# Recognition of a BlaI/MecI/CopY family regulator by a nanobody

A tryptophan, the only one in the target chain, sits on a helix in the site considered here, which also includes leucines, phenylalanines and charged side chains. The target is a bacterial transcriptional regulator of the BlaI/MecI/CopY family, and the binder is a nanobody. All structures and binding effects described here are predicted by computation; none comes from an experiment.

Target sequence: MKPTDAELEILHVLWANGPSTVRQVHENLSQSRDIGYTTALKLMQIMHEKGLLTRDTDPERNSRSHTYSAAVTEEDTQRGLVDRFVETAFRGSASKLVMQVLGQHKASRQELDEIKDLLSRLDSE

Starting nanobody: QLQLVESGGGLVQAGGSMRLSCAASRNIRLLPVGWHRQAPGKQRELVAKILLKLAAYADSVKGRFTISRDNTKNTVYLQMNSLKVEDTAVYYCAAENLFSGEEYWGQGTQVTVSS

Predicted structure:
């Protein structure tokens, strides 16, 4: 799966707020940018078809509004981003780069170990 | 759709400091954002970039430049210390979606370091 920037934005809303209708997602997105309801609807329907979202198949008592949930976790998506970031910083740069883990946030031991493993792969060659 | 606007450039004496800002038109939490620079007659080069808890720096600026992010303002900063004449360039803010390959570029801000 390769979510576009607009799709990641919708995933972020769902990770933060939990299962949501298109209207609820649209209201959240509209606080930060100009987006039409129909555009949000189309995006979320396409994301469901692509497997990025799941949709509630048992709507509340004849409801016409579907509730969508993210089909991928924020944790796994962030892990995929970190992996690509480390890989592209090493292989896609014409100049030598130095990576640094930012110490402003507490990181779990598991998260730190994953980052160290990625960085070790770059140096083992 | 995503717009990036750089500010903070100008003239500064060698050994001085300057902070560049890159304001994004929306949330950039999951989007790597970086600074590139291009000196006259040279190729554009990556200076620094940031994603989540990771930062990457060109070796030429290590220890002198610091990239940071304020997610509440959707803004990325480049703090430049101990500036040298060779740091003179147009500095560009850029973002890239690492899944889709979508790229976004600002218009650039001039940094001139005088001796």
């Amino acid at each position: 799966m390769k979510p576009t920037d607009a799709e990641l934005e919708i995933l972020h809303v769902l990770w933060a707020n939990g299962p949501s209708t298109v209207r609820q997602v649209h209201e959240n997105l509209s606080q930060s940018r100009d987006i039409g309801y129909t555009t949000a609807l189309k995006l979320m329907q396409i994301m469901h078809e692509k497997g990025l979202l799941t949709r509630d198949t048992d709507p509340e008592r004849n409801s016409r509004s579907h509730t969508y949930s993210a089909a991928v976790t924020e944790e796994d998506t962030q892990r995929g981003l970190v992996d690509r970031f480390v890989e592209t910083a090493f292989r896609g740069s014409a100049s030598k780069l130095v990576m640094q883990v930012l110490g402003q946030h507490k990181a779990s031991r598991q998260e730190l170990d994953e980052i160290k493993d990625l960085l070790s792969r770059l140096d083992s060659e | 759709q995503l717009q990036l606007v750089e500010s903070g450039g100008g003239l500064v004496q060698a050994g001085g400091s300057m902070r560049l800002s890159c304001a994004a038109s929306r949330n950039i939490r999951l989007l790597p954002v970086g600074w590139h620079r291009q000196a006259p007659g040279k190729q554009r080069e990556l200076v620094a970039k940031i994603l989540l808890k990771l930062a990457a720096y060109a070796d030429s600026v290590k220890g002198r430049f610091t990239i940071s992010r304020d997610n509440t303002k959707n803004t990325v900063y480049l703090q430049m210390n101990s500036l040298k004449v060779e740091d003179t360039a147009v500095y560009y803010c850029a973002a890239e979606n690492l899944f889709s390959g979508e790229e976004y570029w600002g218009q650039g801000t001039q940094v001139t370091v005088s001796s």

Residues are numbered sequentially along each chain, not by an antibody scheme. Every change is made in the nanobody, on the best design so far, called the template.

## 1. Arg29→Asn/Ile50→Val/Leu51→Gly/Phe99→His

Predicted affinity falls sharply with these changes, and no reliable complex emerges. In the template, Arg29 of CDR1 rests on target His12, while Ile50 and Leu51 of CDR2 cover target Leu102, Leu81 and Phe85. Phe99 of CDR3 lies between the target's N-terminal segment and the helix bearing Leu81. Lost nonpolar packing is a plausible cause, but no single change can be blamed.

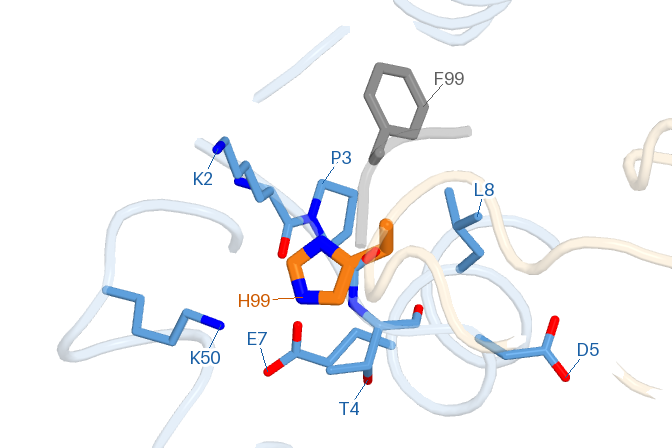
Phe99→His, laid onto the template's pose near target Pro3 and Leu8, with the old side chain gray, the new one orange and target residues blue. Here and below, any dashes link polar atoms that lie close in one sampled model; a bond that most other predictions lack is treated as absent in the text.

## 2. Leu52→Asn

This mutant is predicted to bind about as well as the template, which is retained. Leu52 in CDR2 leans on target Gln78, whereas asparagine finds no lasting partner. Binder Lys49 gains contacts with target Thr88 and Ala89, perhaps offsetting the loss.

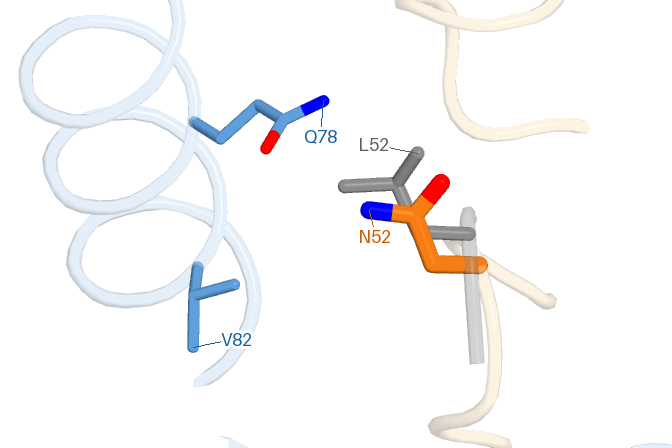
Leu52→Asn beside target Gln78 and Val82.

## 3. Arg26→Tyr/Leu30→Phe/Leu52→Asn/Lys53→Ser

The combination is expected to enhance affinity and becomes the template. In CDR1, Tyr26 gives up a salt bridge to target Asp5 but replaces a like-charge approach to target Arg33 with a hydrogen bond. Phe30 keeps leucine's contacts with target Trp15 and Leu81 and also reaches Leu8 and His12.

In CDR2, Asn52 hydrogen-bonds to target Gln78 and Glu114, and Ser53 bonds to target Gln110 in place of lysine's salt bridge to Glu111. Relieved repulsion and broader packing may both help, although their contributions cannot be separated.

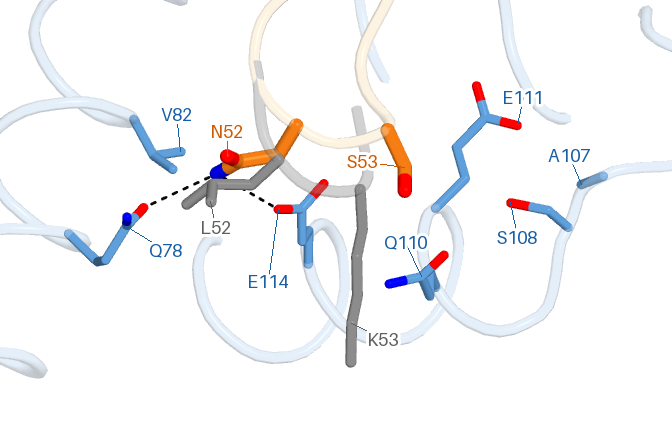
Lys53→Ser and Leu52→Asn with target Gln78, Gln110, Glu111 and Glu114.

## 4. Phe99→Glu

Glutamate is strongly disfavored by the calculation, which cannot place the mutant with confidence. The template's phenyl ring fills a pocket formed by target Lys2, Pro3, Leu8, Thr77, Gly80, Leu81 and Arg84. Despite the basic residues there, burying a carboxylate probably costs too much.

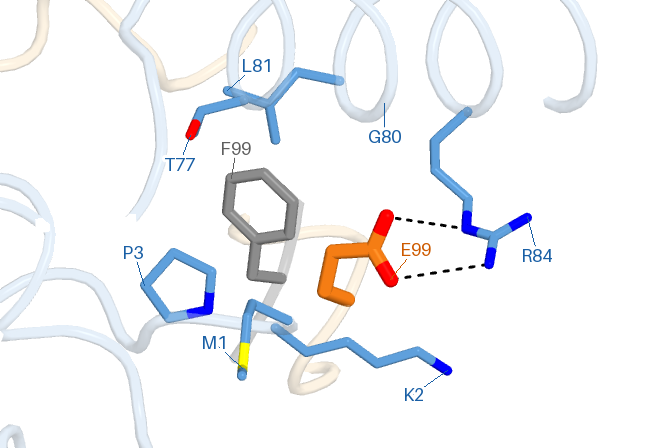
Phe99→Glu among target Lys2, Pro3, Leu81 and Arg84.

## 5. Ser53→Ile

Predicted affinity is essentially unchanged, and serine stays. Isoleucine trades contacts with target Gln110, Glu111 and Glu114 for packing on Ile115 and a backbone hydrogen bond to Leu102. This part of the target seems to accept either arrangement.

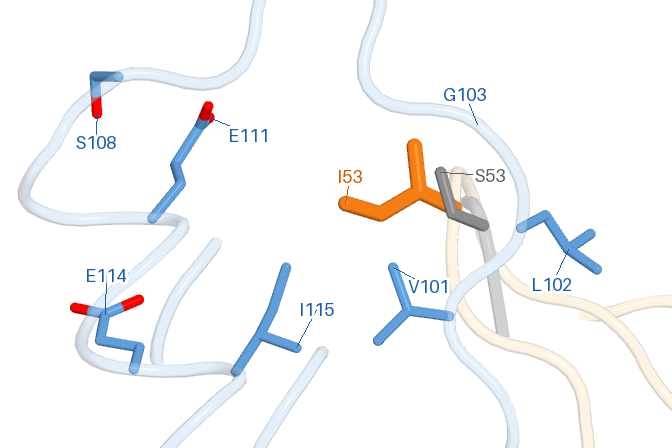
Ser53→Ile near target Leu102, Glu114 and Ile115.

## 6. Asn52→Asp

The mutant is predicted to bind far worse and yields no dependable structure. Asn52 hydrogen-bonds to target Gln78 and Glu114. Aspartate has nearly the same shape, but lacks the amide donor and would face the glutamate with a like charge. Since leucine was tolerated here in the starting design, charge is the likelier problem.

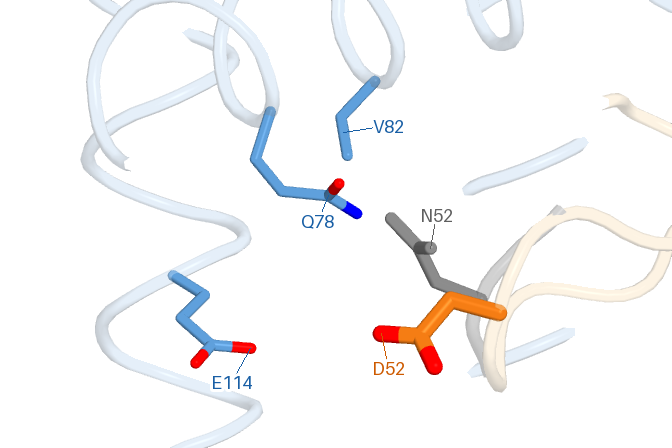
Asn52→Asp with target Gln78, Val82 and Glu114.

## 7. Tyr26→Trp/Arg29→Gly/Asn52→Leu/Tyr104→Trp

Together these changes are expected to reduce affinity greatly. Each replaced residue hydrogen-bonds to the target in the template: Tyr26 to Arg33, Arg29 to His12, Asn52 to Gln78 and Glu114, and Tyr104 of CDR3 to Asp5. Disturbing so much polar recognition may explain the result, but the mutant's binding mode is unresolved.

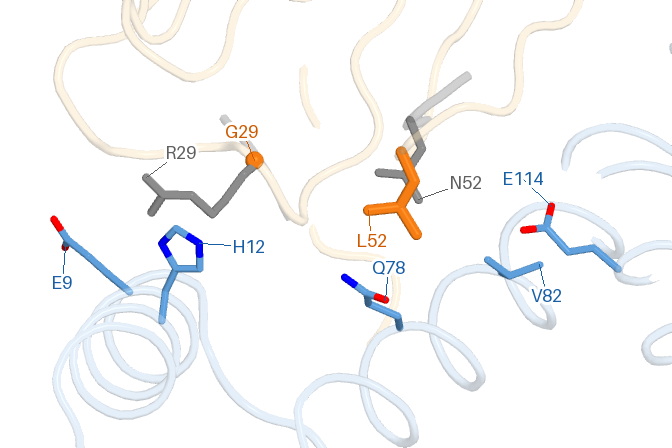
Asn52→Leu and Arg29→Gly with target Glu9, His12, Gln78 and Glu114.

## 8. Leu51→Met

Methionine is far inferior by the score, with no trustworthy model of the complex. Leu51 nestles against target Leu81, Val82 and Phe85. As both side chains are hydrophobic, the patch appears to prefer leucine's compact, branched shape to a longer, more flexible one.

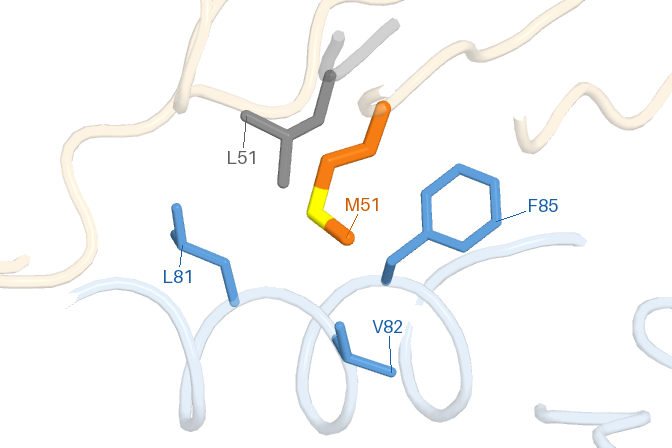
Leu51→Met against target Leu81, Val82 and Phe85.

## 9. Tyr26→Arg/Phe30→Leu/Asn52→Leu/Phe99→Asn

Predicted affinity falls steeply. The first three changes restore starting residues: Arg26 pairs with target Asp5 and Glu9 but again approaches Arg33, Leu30 still packs around target Trp15, and Leu52 forfeits the amide's hydrogen bonds. Asn99 holds only target Lys2 and Pro3, leaving the rest of the pocket vacant, which may contribute alongside the reversions.

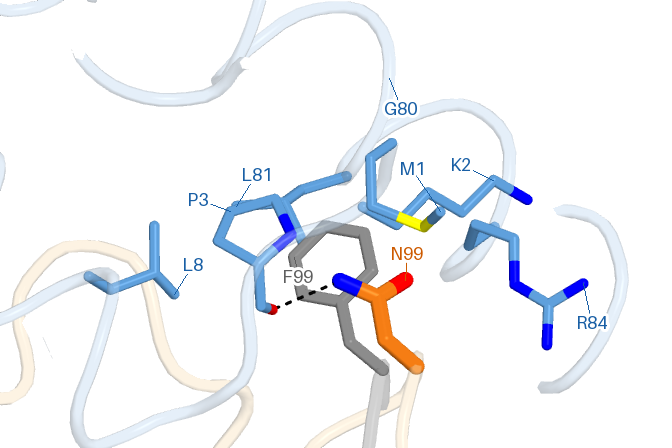
Phe99→Asn with target Lys2, Pro3, Leu8 and Leu81.

## 10. Phe99→Asn

On its own, this change is also predicted to make binding much worse, and the complex becomes uncertain. It is therefore sufficient for a large loss without the reversions of mutant 9. A small polar amide presumably cannot replace the ring against target Leu8 and Leu81.

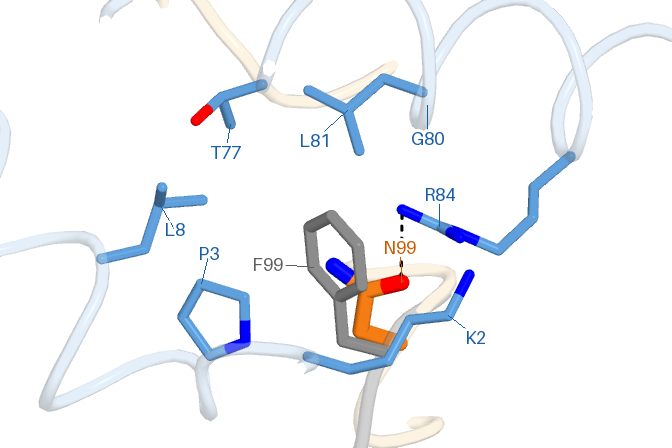
Phe99→Asn amid target Leu8, Thr77, Gly80, Leu81 and Arg84.

## 11. Arg29→Val

Valine is expected to reduce affinity. Arg29 both packs against target His12 and hydrogen-bonds to it, whereas valine merely grazes target Gln78. The short hydrocarbon side chain seems to lack the reach and polarity that this position uses.

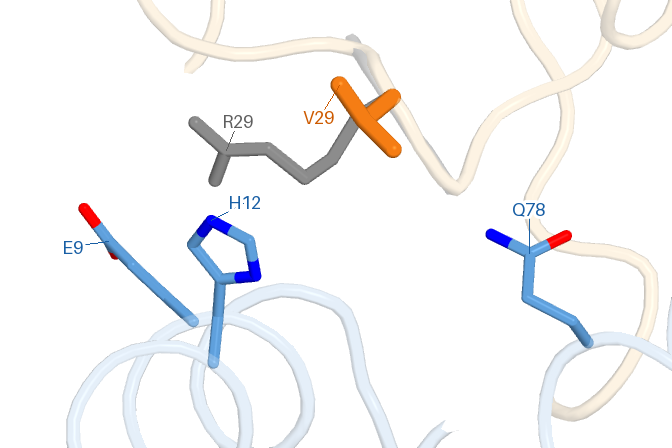
Arg29→Val near target Glu9, His12 and Gln78.

## 12. Asn27→Lys

Predicted affinity rises, and Lys27 joins the template. Neither side chain at this CDR1 position makes a persistent contact with the target. Elsewhere, binder Glu102 gains target Thr4 while other contacts lapse, so the contacts offer no clear explanation. Longer-range attraction to acidic target residues such as Glu9 is one possibility.

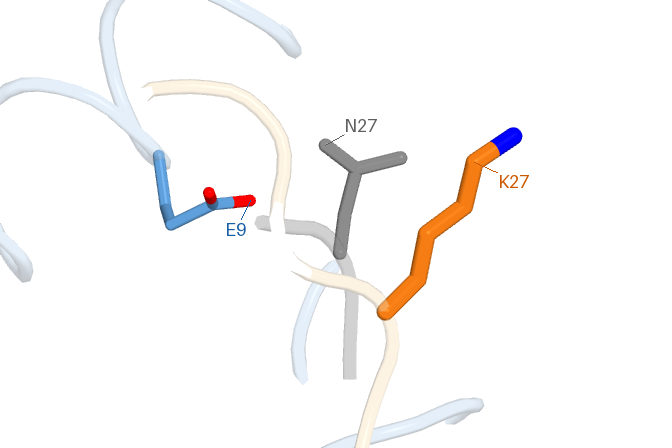
Asn27→Lys and target Glu9.

## 13. Arg29→His

The calculation strongly disfavors histidine. In the current template, Arg29 forms a salt bridge with target Glu9 as well as engaging His12. Histidine, shorter and mostly uncharged, loses the bridge and only brushes target His12, which probably accounts for the decline.

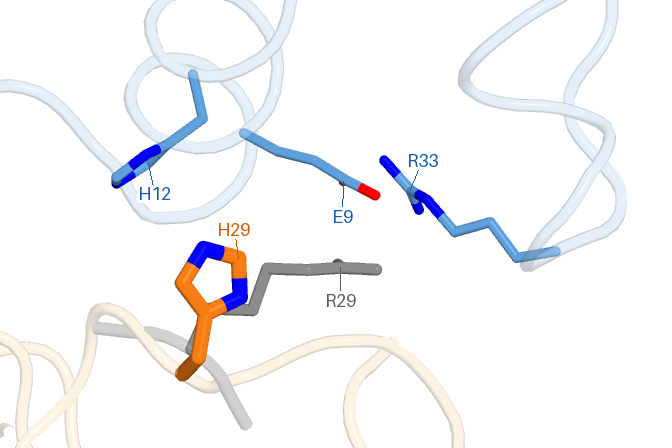
Arg29→His with target Glu9, His12 and Arg33.

## 14. Ser53→Leu

Mutant and template are about equal by the score, so the change is not kept. Ser53, now modelled against target Ala107 with a backbone bond to Leu102, gives way to a leucine that touches target Ile115 and bonds through its backbone to Gln100. As with isoleucine, the contacts rearrange without evident benefit.

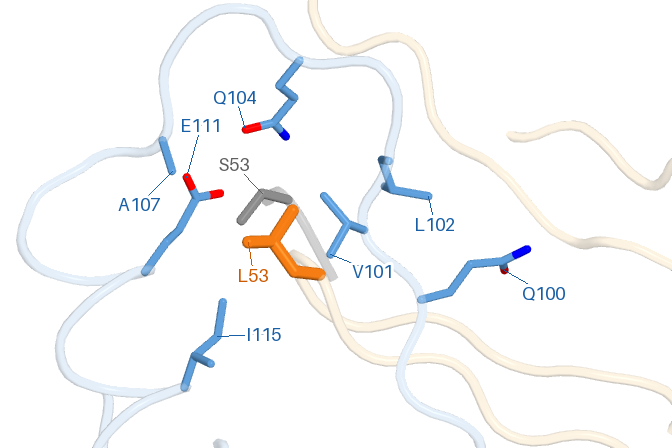
Ser53→Leu near target Gln100, Leu102, Ala107 and Ile115.

## 15. Tyr104→Arg

This mutant is predicted to bind much worse. Both residues only skim target Asp5 here, so their direct contacts do not explain the loss. The effect may be indirect, since binder Arg29 loses its bridge to target Glu9 and binder Phe30 leaves target Leu8.

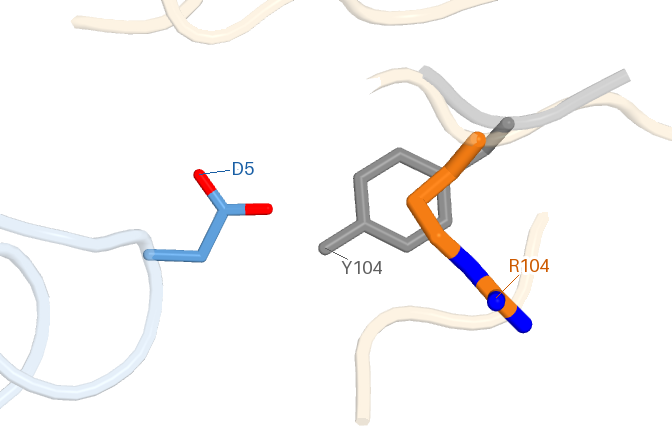
Tyr104→Arg beside target Asp5.

## 16. Pro32→Ala

Alanine is favored by the calculation and is carried forward. Pro32 in CDR1 packs against target Phe85, which alanine scarcely reaches. However, binder Phe30 regains target Leu81 and binder Leu54 gains target Val82, although binder Leu98 loses Leu81. Removing the rigid proline may let neighboring hydrophobic groups settle better.

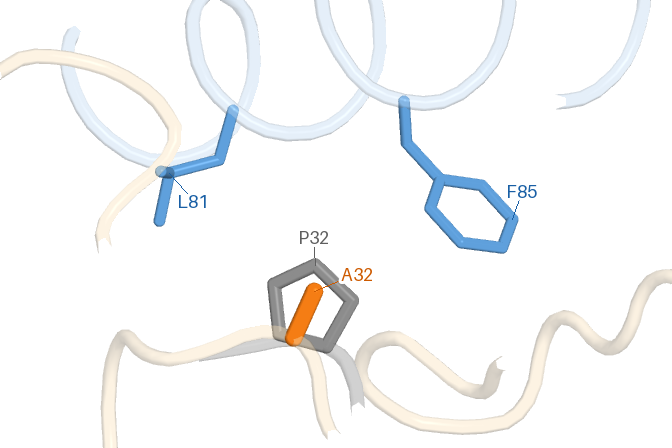
Pro32→Ala with target Leu81 and Phe85.

## 17. Arg29→Tyr/Ser53→Leu/Ala56→Leu/Phe99→Ser

A large fall in predicted affinity follows these changes. Leu53 finds new packing, including target Ile115, and Leu56 exchanges target Phe90 for Phe85, Ala89 and Leu97. Tyr29 still lies on target His12 but lacks arginine's salt bridge and hydrogen bond, and Ser99 hardly meets its pocket. The added hydrophobic contacts apparently cannot compensate.

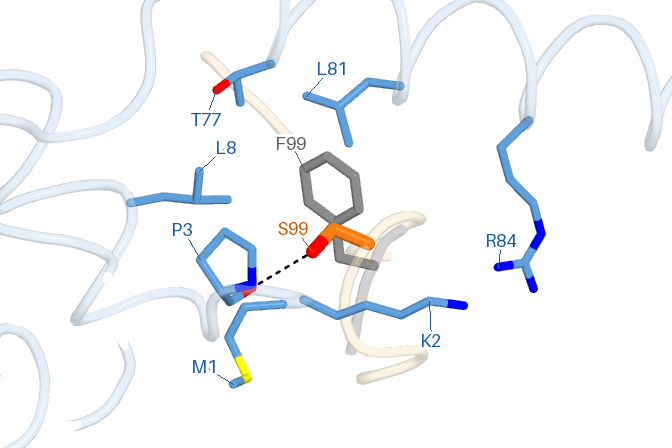
Phe99→Ser among target Lys2, Pro3, Leu8 and Leu81.

## 18. Arg29→Gln/Leu51→Met/Leu54→Met/Phe99→Leu

By the score, this mutant is greatly inferior. Gln29 keeps a hydrogen bond to target His12 but loses the bridge to Glu9, and Leu99 reaches only target Pro3, Gly80 and Leu81. The methionines preserve most of the leucine contacts, although Leu51→Met alone was strongly disfavored. Several changes may share the cost.

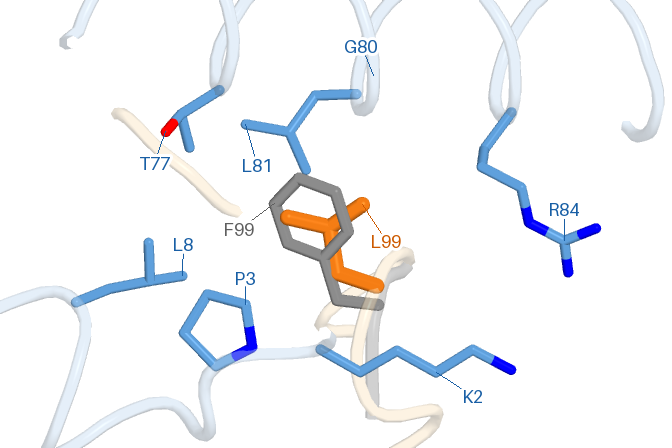
Phe99→Leu with target Pro3, Leu8, Gly80 and Leu81.

## The resulting design and the target's preferences

Mutant 16 is the best design overall. It carries Arg26→Tyr/Asn27→Lys/Leu30→Phe/Pro32→Ala/Leu52→Asn/Lys53→Ser, has a confidently modelled interface, and is predicted to bind far better than the starting nanobody.

Final sequence: QLQLVESGGGLVQAGGSMRLSCAASYKIRFLAVGWHRQAPGKQRELVAKILNSLAAYADSVKGRFTISRDNTKNTVYLQMNSLKVEDTAVYYCAAENLFSGEEYWGQGTQVTVSS

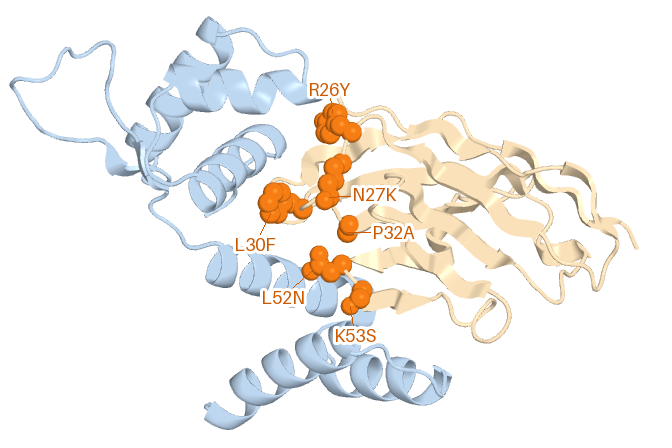
The final complex, with the target pale blue, the binder pale orange and side chains that differ from the start as orange spheres.

The predictions favor a closely fitted hydrophobic center: binder Phe99 in the pocket between target Pro3 and Leu81, Leu51 and Leu54 against target Val82 and Phe85, and Phe30 beside target Trp15. Around it, they favor a long, cationic Arg29 for target Glu9 and His12, and uncharged residues at binder positions 26 and 52, facing target Arg33 and Glu114. Positions 26, 30 and 54 were changed only in combinations, so their individual value is less certain.

Binder Lys27, Ala32 and Tyr104 are preferred despite little direct contact, while position 53 accepts serine, isoleucine or leucine. The calculations argue against smaller or polar replacements for Phe99, any tested substitute for Arg29, methionine at 51, aspartate at 52 and arginine at 104.